Designing a helical minibinder against GroES

A tyrosine on a loop, with a lysine beside it and charged strands nearby, marked the binding site on the bacterial co-chaperonin GroES.

Target sequence: MNLKPLGDRIVIEPLSKEEREGKTTSGIVIPDTAEKERPEEGKVVAVGPGKMSEDGRIIPMSLKIGARVLFTKYGPHEVKVEGKEYLIAREEDVLAVIE

Starting binder, 82 residues: SERERRRAIRELRDILAEIIRLRRRLRRVNRKAFDFYDSRVDRLQRNLRDLVRDRASARAIRILRRNLEETLALIQEAIRAS

Backbone model:
């Protein structure tokens, strides 16, 4: 797969169903009784070059490939590439990097 | 305010309704684009349902609106380019 995001976009590989349903995979506990509007987790697999400012300069991306991220569910777009689900998001949709 | 929230949600529903209408046309005129956008539209439908049910924040409403508007524009272009 070679999906290259443009601008300030990133490609996220979401957690598999197994990872989401039973247990934390990152040290973050997501209880089954948590709030219905909870953030989602995934891994950044591609990062765009950055958004162009009004001055014509590139605003550099702060996220790196391989980063594990917590993001708002309402931000990303779903895309399937060769049957595998990916999410295209903007950097601003990311709430935190999980270290 | 609650009035502003209700208006904003109503606007999201209107955009989604237009997307769904155009999705049917897209299936007829550009099957490749229809297949490409199908999962995106499904996620938007789920997200709007969840946004209302969960009383998501004003920020969530703005984000979903942006995504709905972007998707509408993309589908309109795909139909026009057909």
């Amino acid at each position: 797969m070679n999906l290259k995001p443009l601008g300030d976009r990133i490609v996220i590989e979401p957690l598999s169903k197994e990872e989401r349903e039973g247990k934390t995979t990152s040290g973050i506990v997501i209880p089954d009784t948590a709030e219905k509007e909870r953030p989602e987790e995934g891994k950044v697999v591609a990062v765009g070059p950055g958004k162009m400012s009004e001055d014509g300069r590139i605003i550099p991306m702060s996220l790196k490939i391989g980063a594990r991220v917590l993001f708002t569910k309402y931000g990303p777009h779903e895309v399937k590439v060769e049957g595998k689900e990916y999410l295209i998001a903007r950097e601003e949709d990311v709430l935190a990097v999980i270290e | 305010s609650e009035r502003e929230r209700r208006r904003a949600i109503r606007e999201l529903r209107d955009i989604l309704a237009e997307i769904i209408r155009l999705r049917r046309r897209l299936r007829r005129v550009n099957r490749k684009a229809f297949d490409f956008y199908d999962s995106r539209v499904d996620r938007l439908q789920r997200n709007l349902r969840d946004l209302v049910r969960d009383r998501a924040s004003a920020r969530a409403i703005r984000i979903l609106r942006r995504n709905l508007e972007e998707t509408l524009a993309l589908i309109q272009e795909a139909i026009r380019a057909s």

All structures and binding effects here were computed, and only experiments could confirm them.

That tyrosine was target Y74. In the starting model, binder N47, L51, A56, A60 and I63 gathered around it from helix 2, helix 3 and the loop between them. Helix 2 also lay along the target strand carrying H77, E78 and V79, while helix 3 reached target R90, E92 and D93. Each design was made from the best design so far.

1. R40M, R66P and E70Q came together. Binder R40 had rested on target H77, binder R66 had formed salt bridges with target E92 and D93, and binder E70 had bonded to target H77 and R90. The design scored far below the start and could not be placed reliably. Proline probably disrupted helix 3, though the loss of charged side chains may also have mattered.

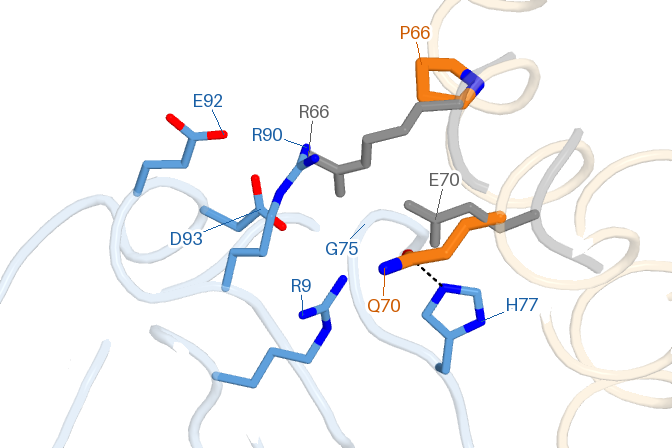
E70Q and R66P, with old side chains in gray, new ones in orange, and target G75, H77, R90, E92 and D93 in blue. Only one of the repeated predictions is pictured each time, with dashes for its possible hydrogen bonds; the description keeps to bonds found in a majority of the models.

2. R43D reversed a charge on helix 2, where the arginine had paired with target E40, hydrogen-bonded to the backbone of target K73 and lain against target E78 and L87. Predicted binding was weaker than for the start. No dependable pose emerged, but a short, acidic side chain would plausibly be repelled between two glutamates.

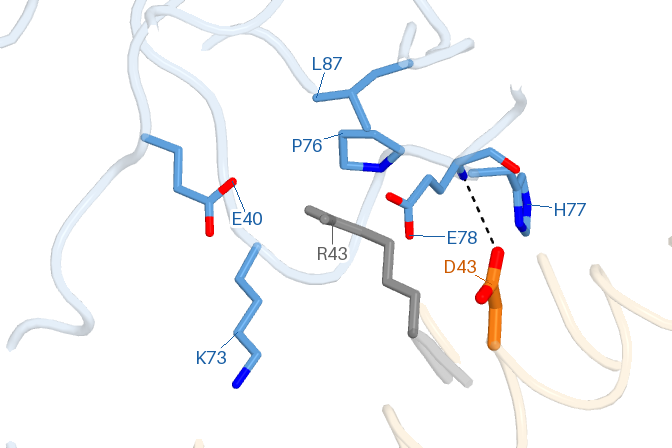
R43D among target E40, K73, E78 and L87.

3. N47V and D50M made helix 2 more hydrophobic. Binder N47 had touched target Y74 and bonded to the backbone of target K73, whose side chain paired with binder D50. The design scored level with the start, which was retained. The valine lay against Y74 and the methionine against K73, so nonpolar packing may have made up for the missing polar bonds.

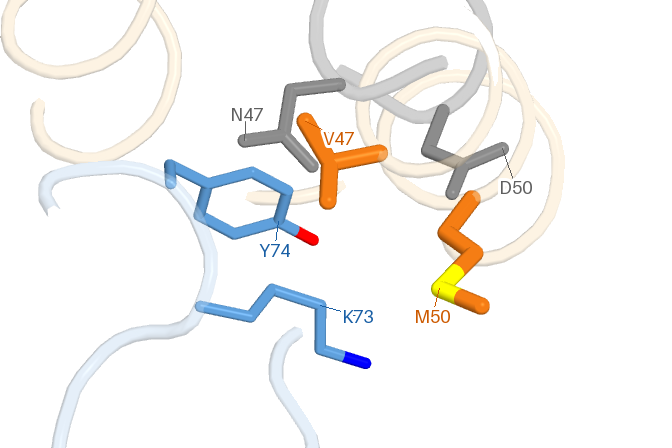
N47V and D50M beside target K73 and Y74.

4. S39E and D50Q replaced a serine that touched target E78 and the aspartate paired with target K73. This design fell below the start, and its placement was uncertain. Since the previous design had tolerated losing binder D50, repulsion between the new glutamate and target E78 seemed the likelier cause, although neither mutation was tested alone.

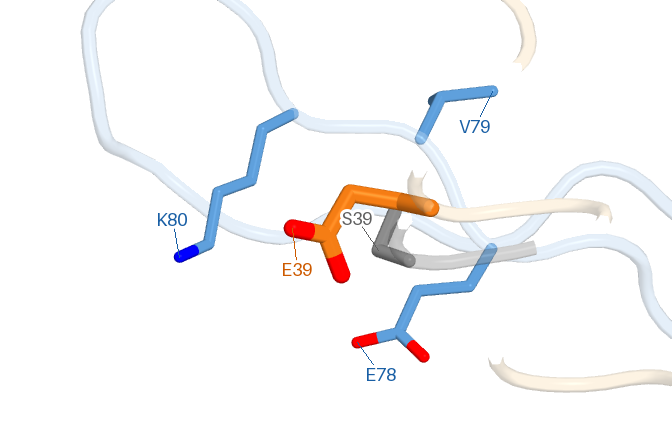
S39E with target E78, V79 and K80.

5. A60N put an amide on helix 3, where the alanine had touched target Y74. Predicted binding was stronger, and this became the best design so far. The asparagine stayed against the tyrosine and added hydrogen bonds to target E37 and T72. A polar group probably suited this edge of the site more than a bare methyl did.

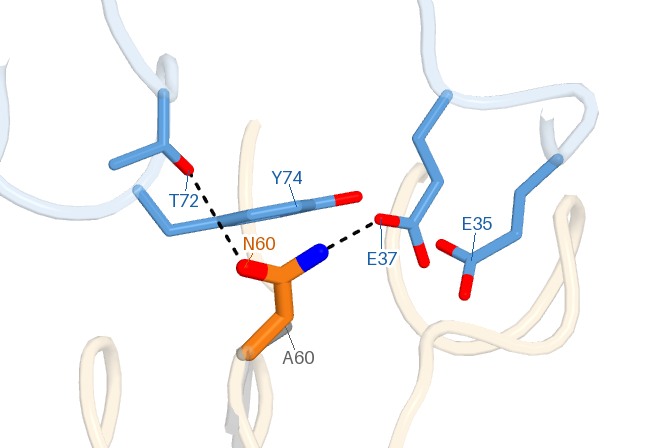
A60N near target E37, T72 and Y74.

6. I75L exchanged one hydrophobic residue for another at a helix 3 position with no lasting target contact. Predicted binding hardly moved, and the isoleucine stayed. The leucine made no lasting contact either; elsewhere, binder R40 gained a hydrogen bond to target H77 while binder S39 left target E78.

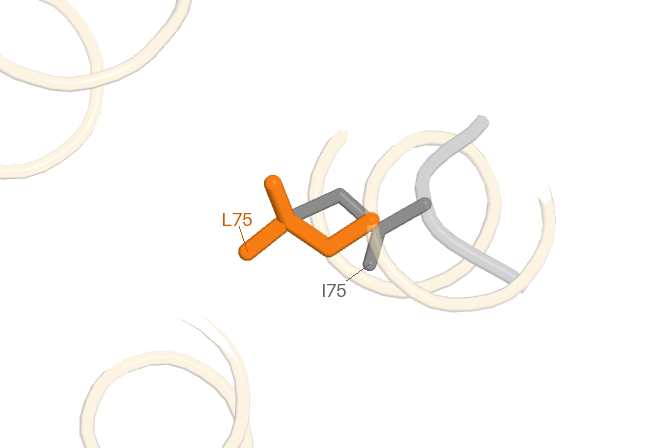
I75L, with no target residue near enough to draw.

7. D54L, R55L and A56I made the end of helix 2 and the following loop hydrophobic. Binder D54 had grazed target K36 and E37, binder R55 had no regular partner, and binder A56 had sat against target Y74. Predicted binding was much weaker, and the model settled on no trustworthy pose. The mutations may have disturbed the turn or crowded the tyrosine.

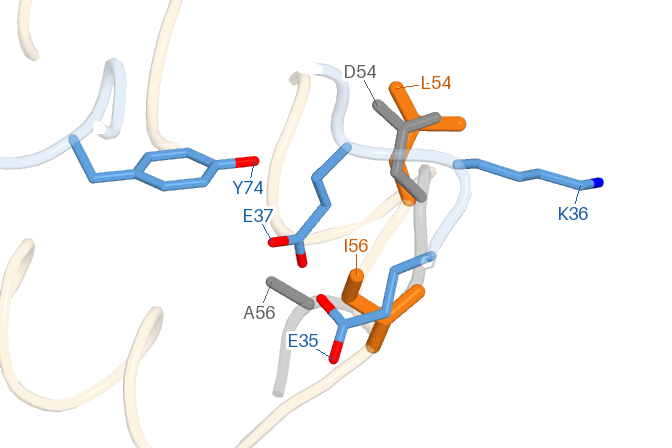
A56I and D54L, laid onto the earlier design's pose, with target E35, K36, E37 and Y74.

8. E77A removed a helix 3 charge that had no steady partner on the target. The design scored about the same as the best design so far and was set aside. The alanine also stayed clear of the target. A salt bridge from binder R46 to target E78 disappeared, as did packing between binder N67 and target H77, apparently at little cost.

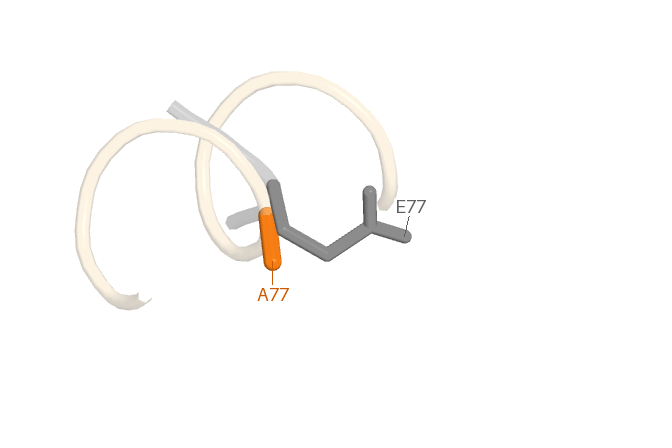
E77A, with no target residue in drawing range.

9. R25E, K32A and R80A removed a positive charge from each helix, all at positions without persistent target contact. The design scored above the best design so far, and all three were carried forward. The new residues remained off the interface, but target E78 gained a backbone hydrogen bond with binder R40 and a salt bridge with binder R43. The effect was presumably indirect, perhaps through less repulsion within an arginine-rich binder or alanine's preference for helices, and no single mutation could be credited.

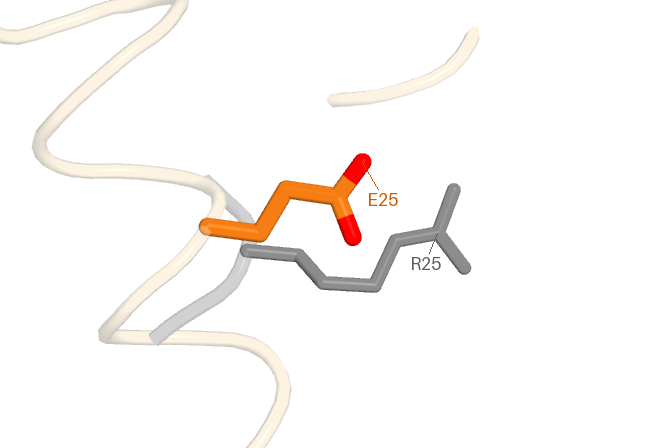
R25E, too far from the target for any of its residues to appear.

10. I9V trimmed a helix 1 residue away from the interface, and R40N shortened the helix 2 residue that touched target H77 and shared a backbone hydrogen bond with target E78. Predicted binding strengthened, and both mutations were kept. The asparagine preserved those contacts, packed against E78 and made a further hydrogen bond to its backbone. Binder F36 also gained packing with target L3 and V81 and a backbone bond with target K80. A compact amide may have let the helix settle against the strand, though this design alone did not separate the two mutations.

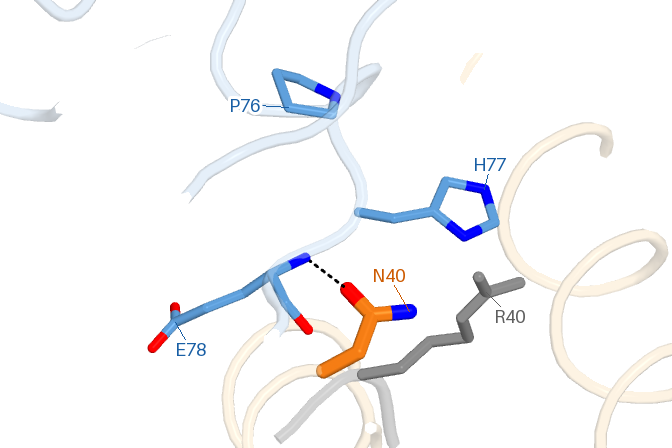
R40N alongside target P76, H77 and E78.

11. N60Y substituted an aromatic ring for the asparagine that bonded to target E37 and touched target Y74. There was no clear change in predicted binding, so the asparagine remained. The new ring packed against Y74 without the hydrogen bond, suggesting that the bond was dispensable or that the larger surface compensated.

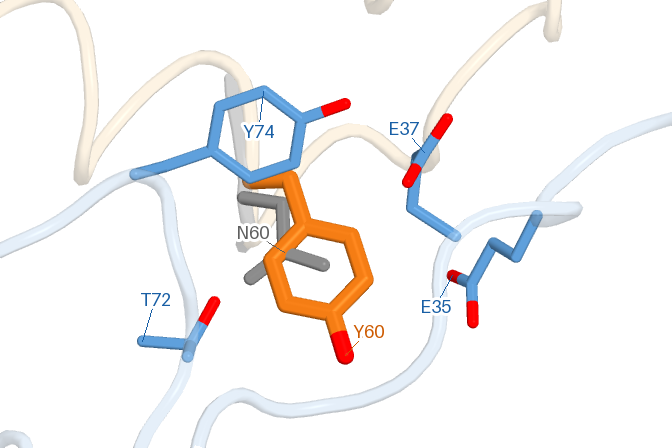
N60Y with target E37, T72 and Y74.

12. N40H altered the binder residue lying against target H77 and E78 and bonded to the E78 backbone. It scored below the best design so far. Histidine kept the packing and a bond to that backbone, but the bond between the two main chains was lost, and binder F36 let go of target L3, K80 and V81. New contacts from binder S39 and I63 did not compensate. The ring was probably too bulky for the close fit that asparagine allowed.

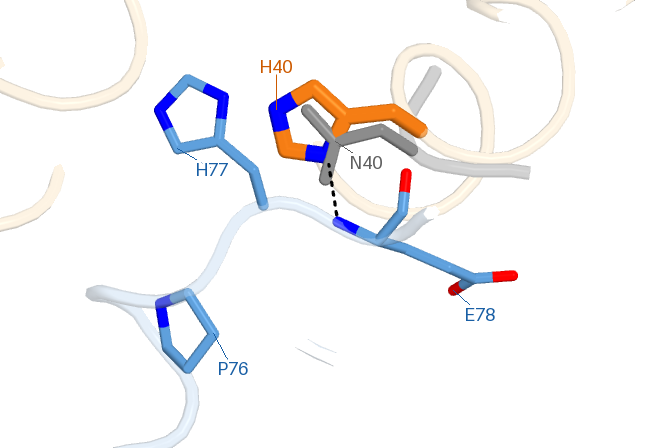
N40H next to target P76, H77 and E78.

13. L74M lengthened a helix 3 side chain that had only brushed target H77. Predicted binding was essentially unchanged, and the mutation was not kept. Methionine did pack against the histidine, but this peripheral contact seemed to add little.

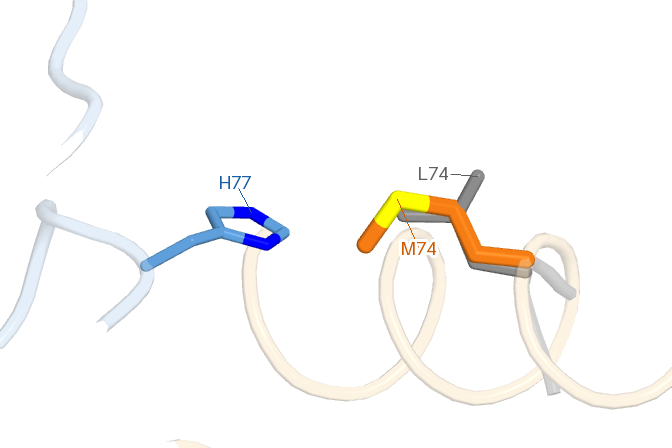
L74M and target H77.

14. N60S shortened the binder residue that contacted target E37 and Y74. The design scored on a par with the best design so far and did not replace it. Serine still touched Y74 but made no bond to E37. With no added bulk to compensate, this argued that the hydrogen bond was not essential.

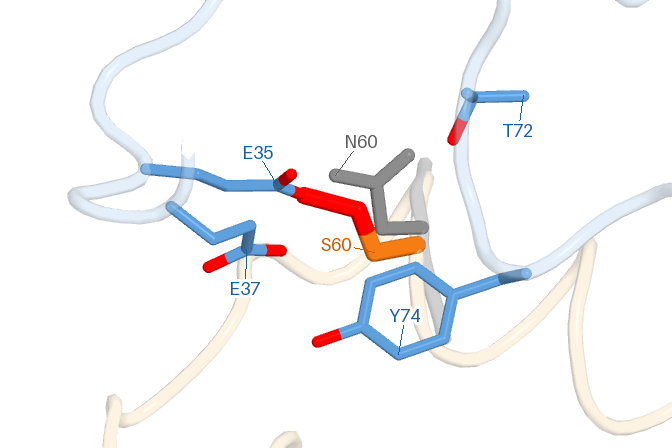
N60S beside target E37, T72 and Y74.

15. V9I, N60D and Q76R combined two mutations away from the interface with an acid in place of the asparagine touching target E37 and Y74. Predicted binding held steady, and none was adopted. The aspartate kept only the contact with Y74. Restoring binder I9 without evident cost also hinted that R40N had mattered more in design 10, although effects here could have cancelled.

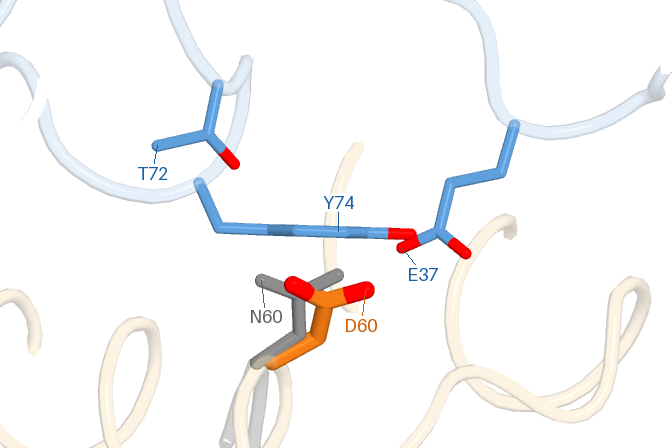
N60D near target E37, T72 and Y74.

16. R53Y and R66L replaced two arginines that sat near positive charges, target K73 and R90 respectively. Binder R66 had also packed against R90, bonded to the backbone of target G75 and paired with target E92 and D93. Predicted binding weakened. Neither new residue held a target contact, so losing the R66 network probably outweighed any relief from repulsion, though R53Y may have contributed.

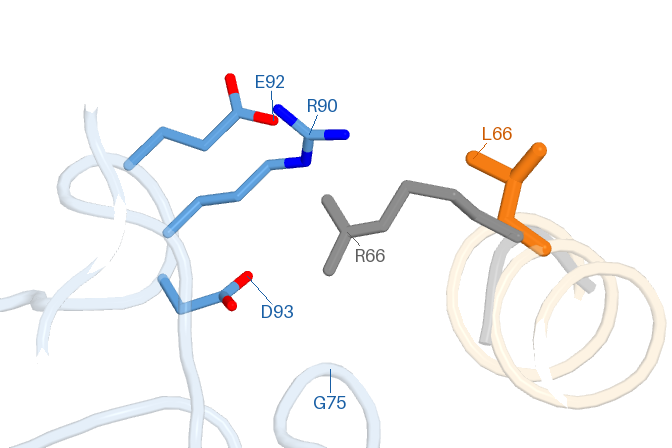
R66L with target G75, R90, E92 and D93.

17. R43K and L74N were made together. Binder R43 had bridged target E40 and E78 and bonded to the backbone of target K73, while binder L74 had skimmed target H77. The design scored below the best design so far. Lysine kept the backbone bond and packing on E78 but formed neither salt bridge, and the asparagine had no stable contact. Positive charge alone seemed insufficient without arginine's broad guanidinium group, although L74N could not be excluded as a cause.

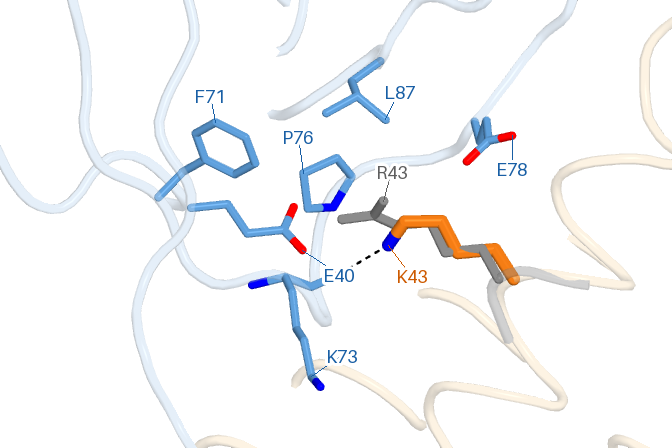
R43K among target E40, K73, E78 and L87.

18. S39A and R43V changed two helix 2 residues resting on target E78, the arginine also engaging target E40 and K73. Predicted binding was far weaker. Both replacements still touched E78, but the arginine's salt bridges and hydrogen bond were gone, along with the backbone bond between binder F36 and target K80. Given the other designs that changed binder R43, its loss was the likelier cause.

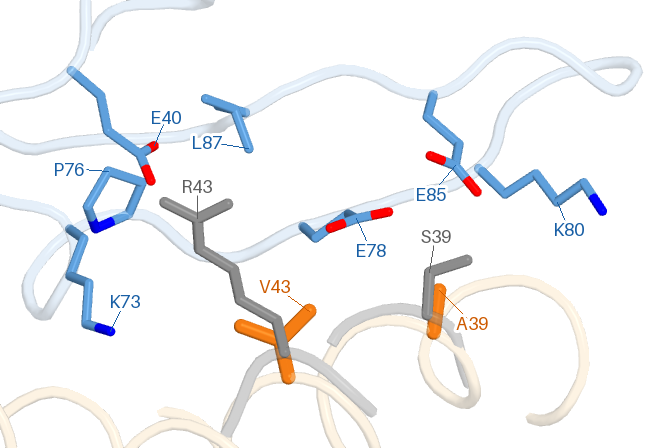
R43V and S39A with target E40, K73, E78 and K80.

The best design overall was design 10, which scored far above the start and had a confidently modelled interface. It carried I9V, R25E, K32A, R40N, A60N and R80A.

Final sequence: SERERRRAVRELRDILAEIIRLRRELRRVNRAAFDFYDSNVDRLQRNLRDLVRDRASARNIRILRRNLEETLALIQEAIAAS

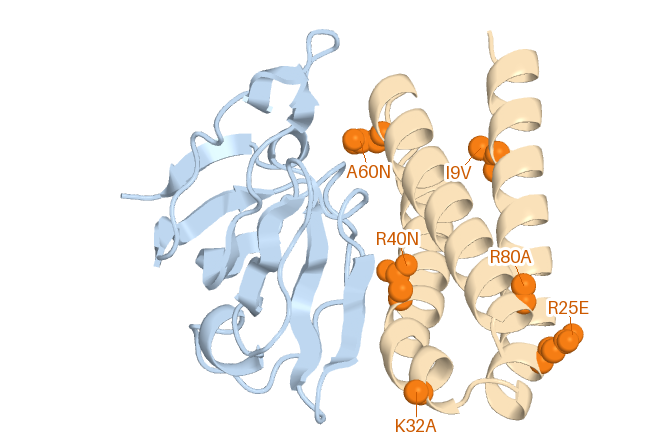
The final complex, with the target in pale blue, the binder in pale orange and side chains that differ from the start as orange spheres.

The predictions favored a binder that surrounded target Y74 with the hydrophobic side chains of binder L51, I63 and L64, while binder N47 and N67 hydrogen-bonded to the backbone of that loop. At binder position 60, asparagine scored above alanine, and tyrosine, serine and aspartate did about as well as asparagine, suggesting room for varied side chains bearing a polar group. Binder positions 47 and 50 tolerated a nonpolar pair. Along the target strand, the models preferred a compact asparagine at binder position 40, with the ring of binder F36 against target L3, V79 and V81.

The favored charges were binder R43 between target E40 and E78, binder R66 facing target E92 and D93, and, on thinner evidence, binder E70 beside target R90. Less positive charge away from the interface also appeared helpful. The predictions argued against replacing binder R43 or putting histidine at binder position 40. More tentatively, because those mutations came in groups, they disfavored proline or leucine at binder position 66, an acid at binder position 39, and a hydrophobic turn between helices 2 and 3.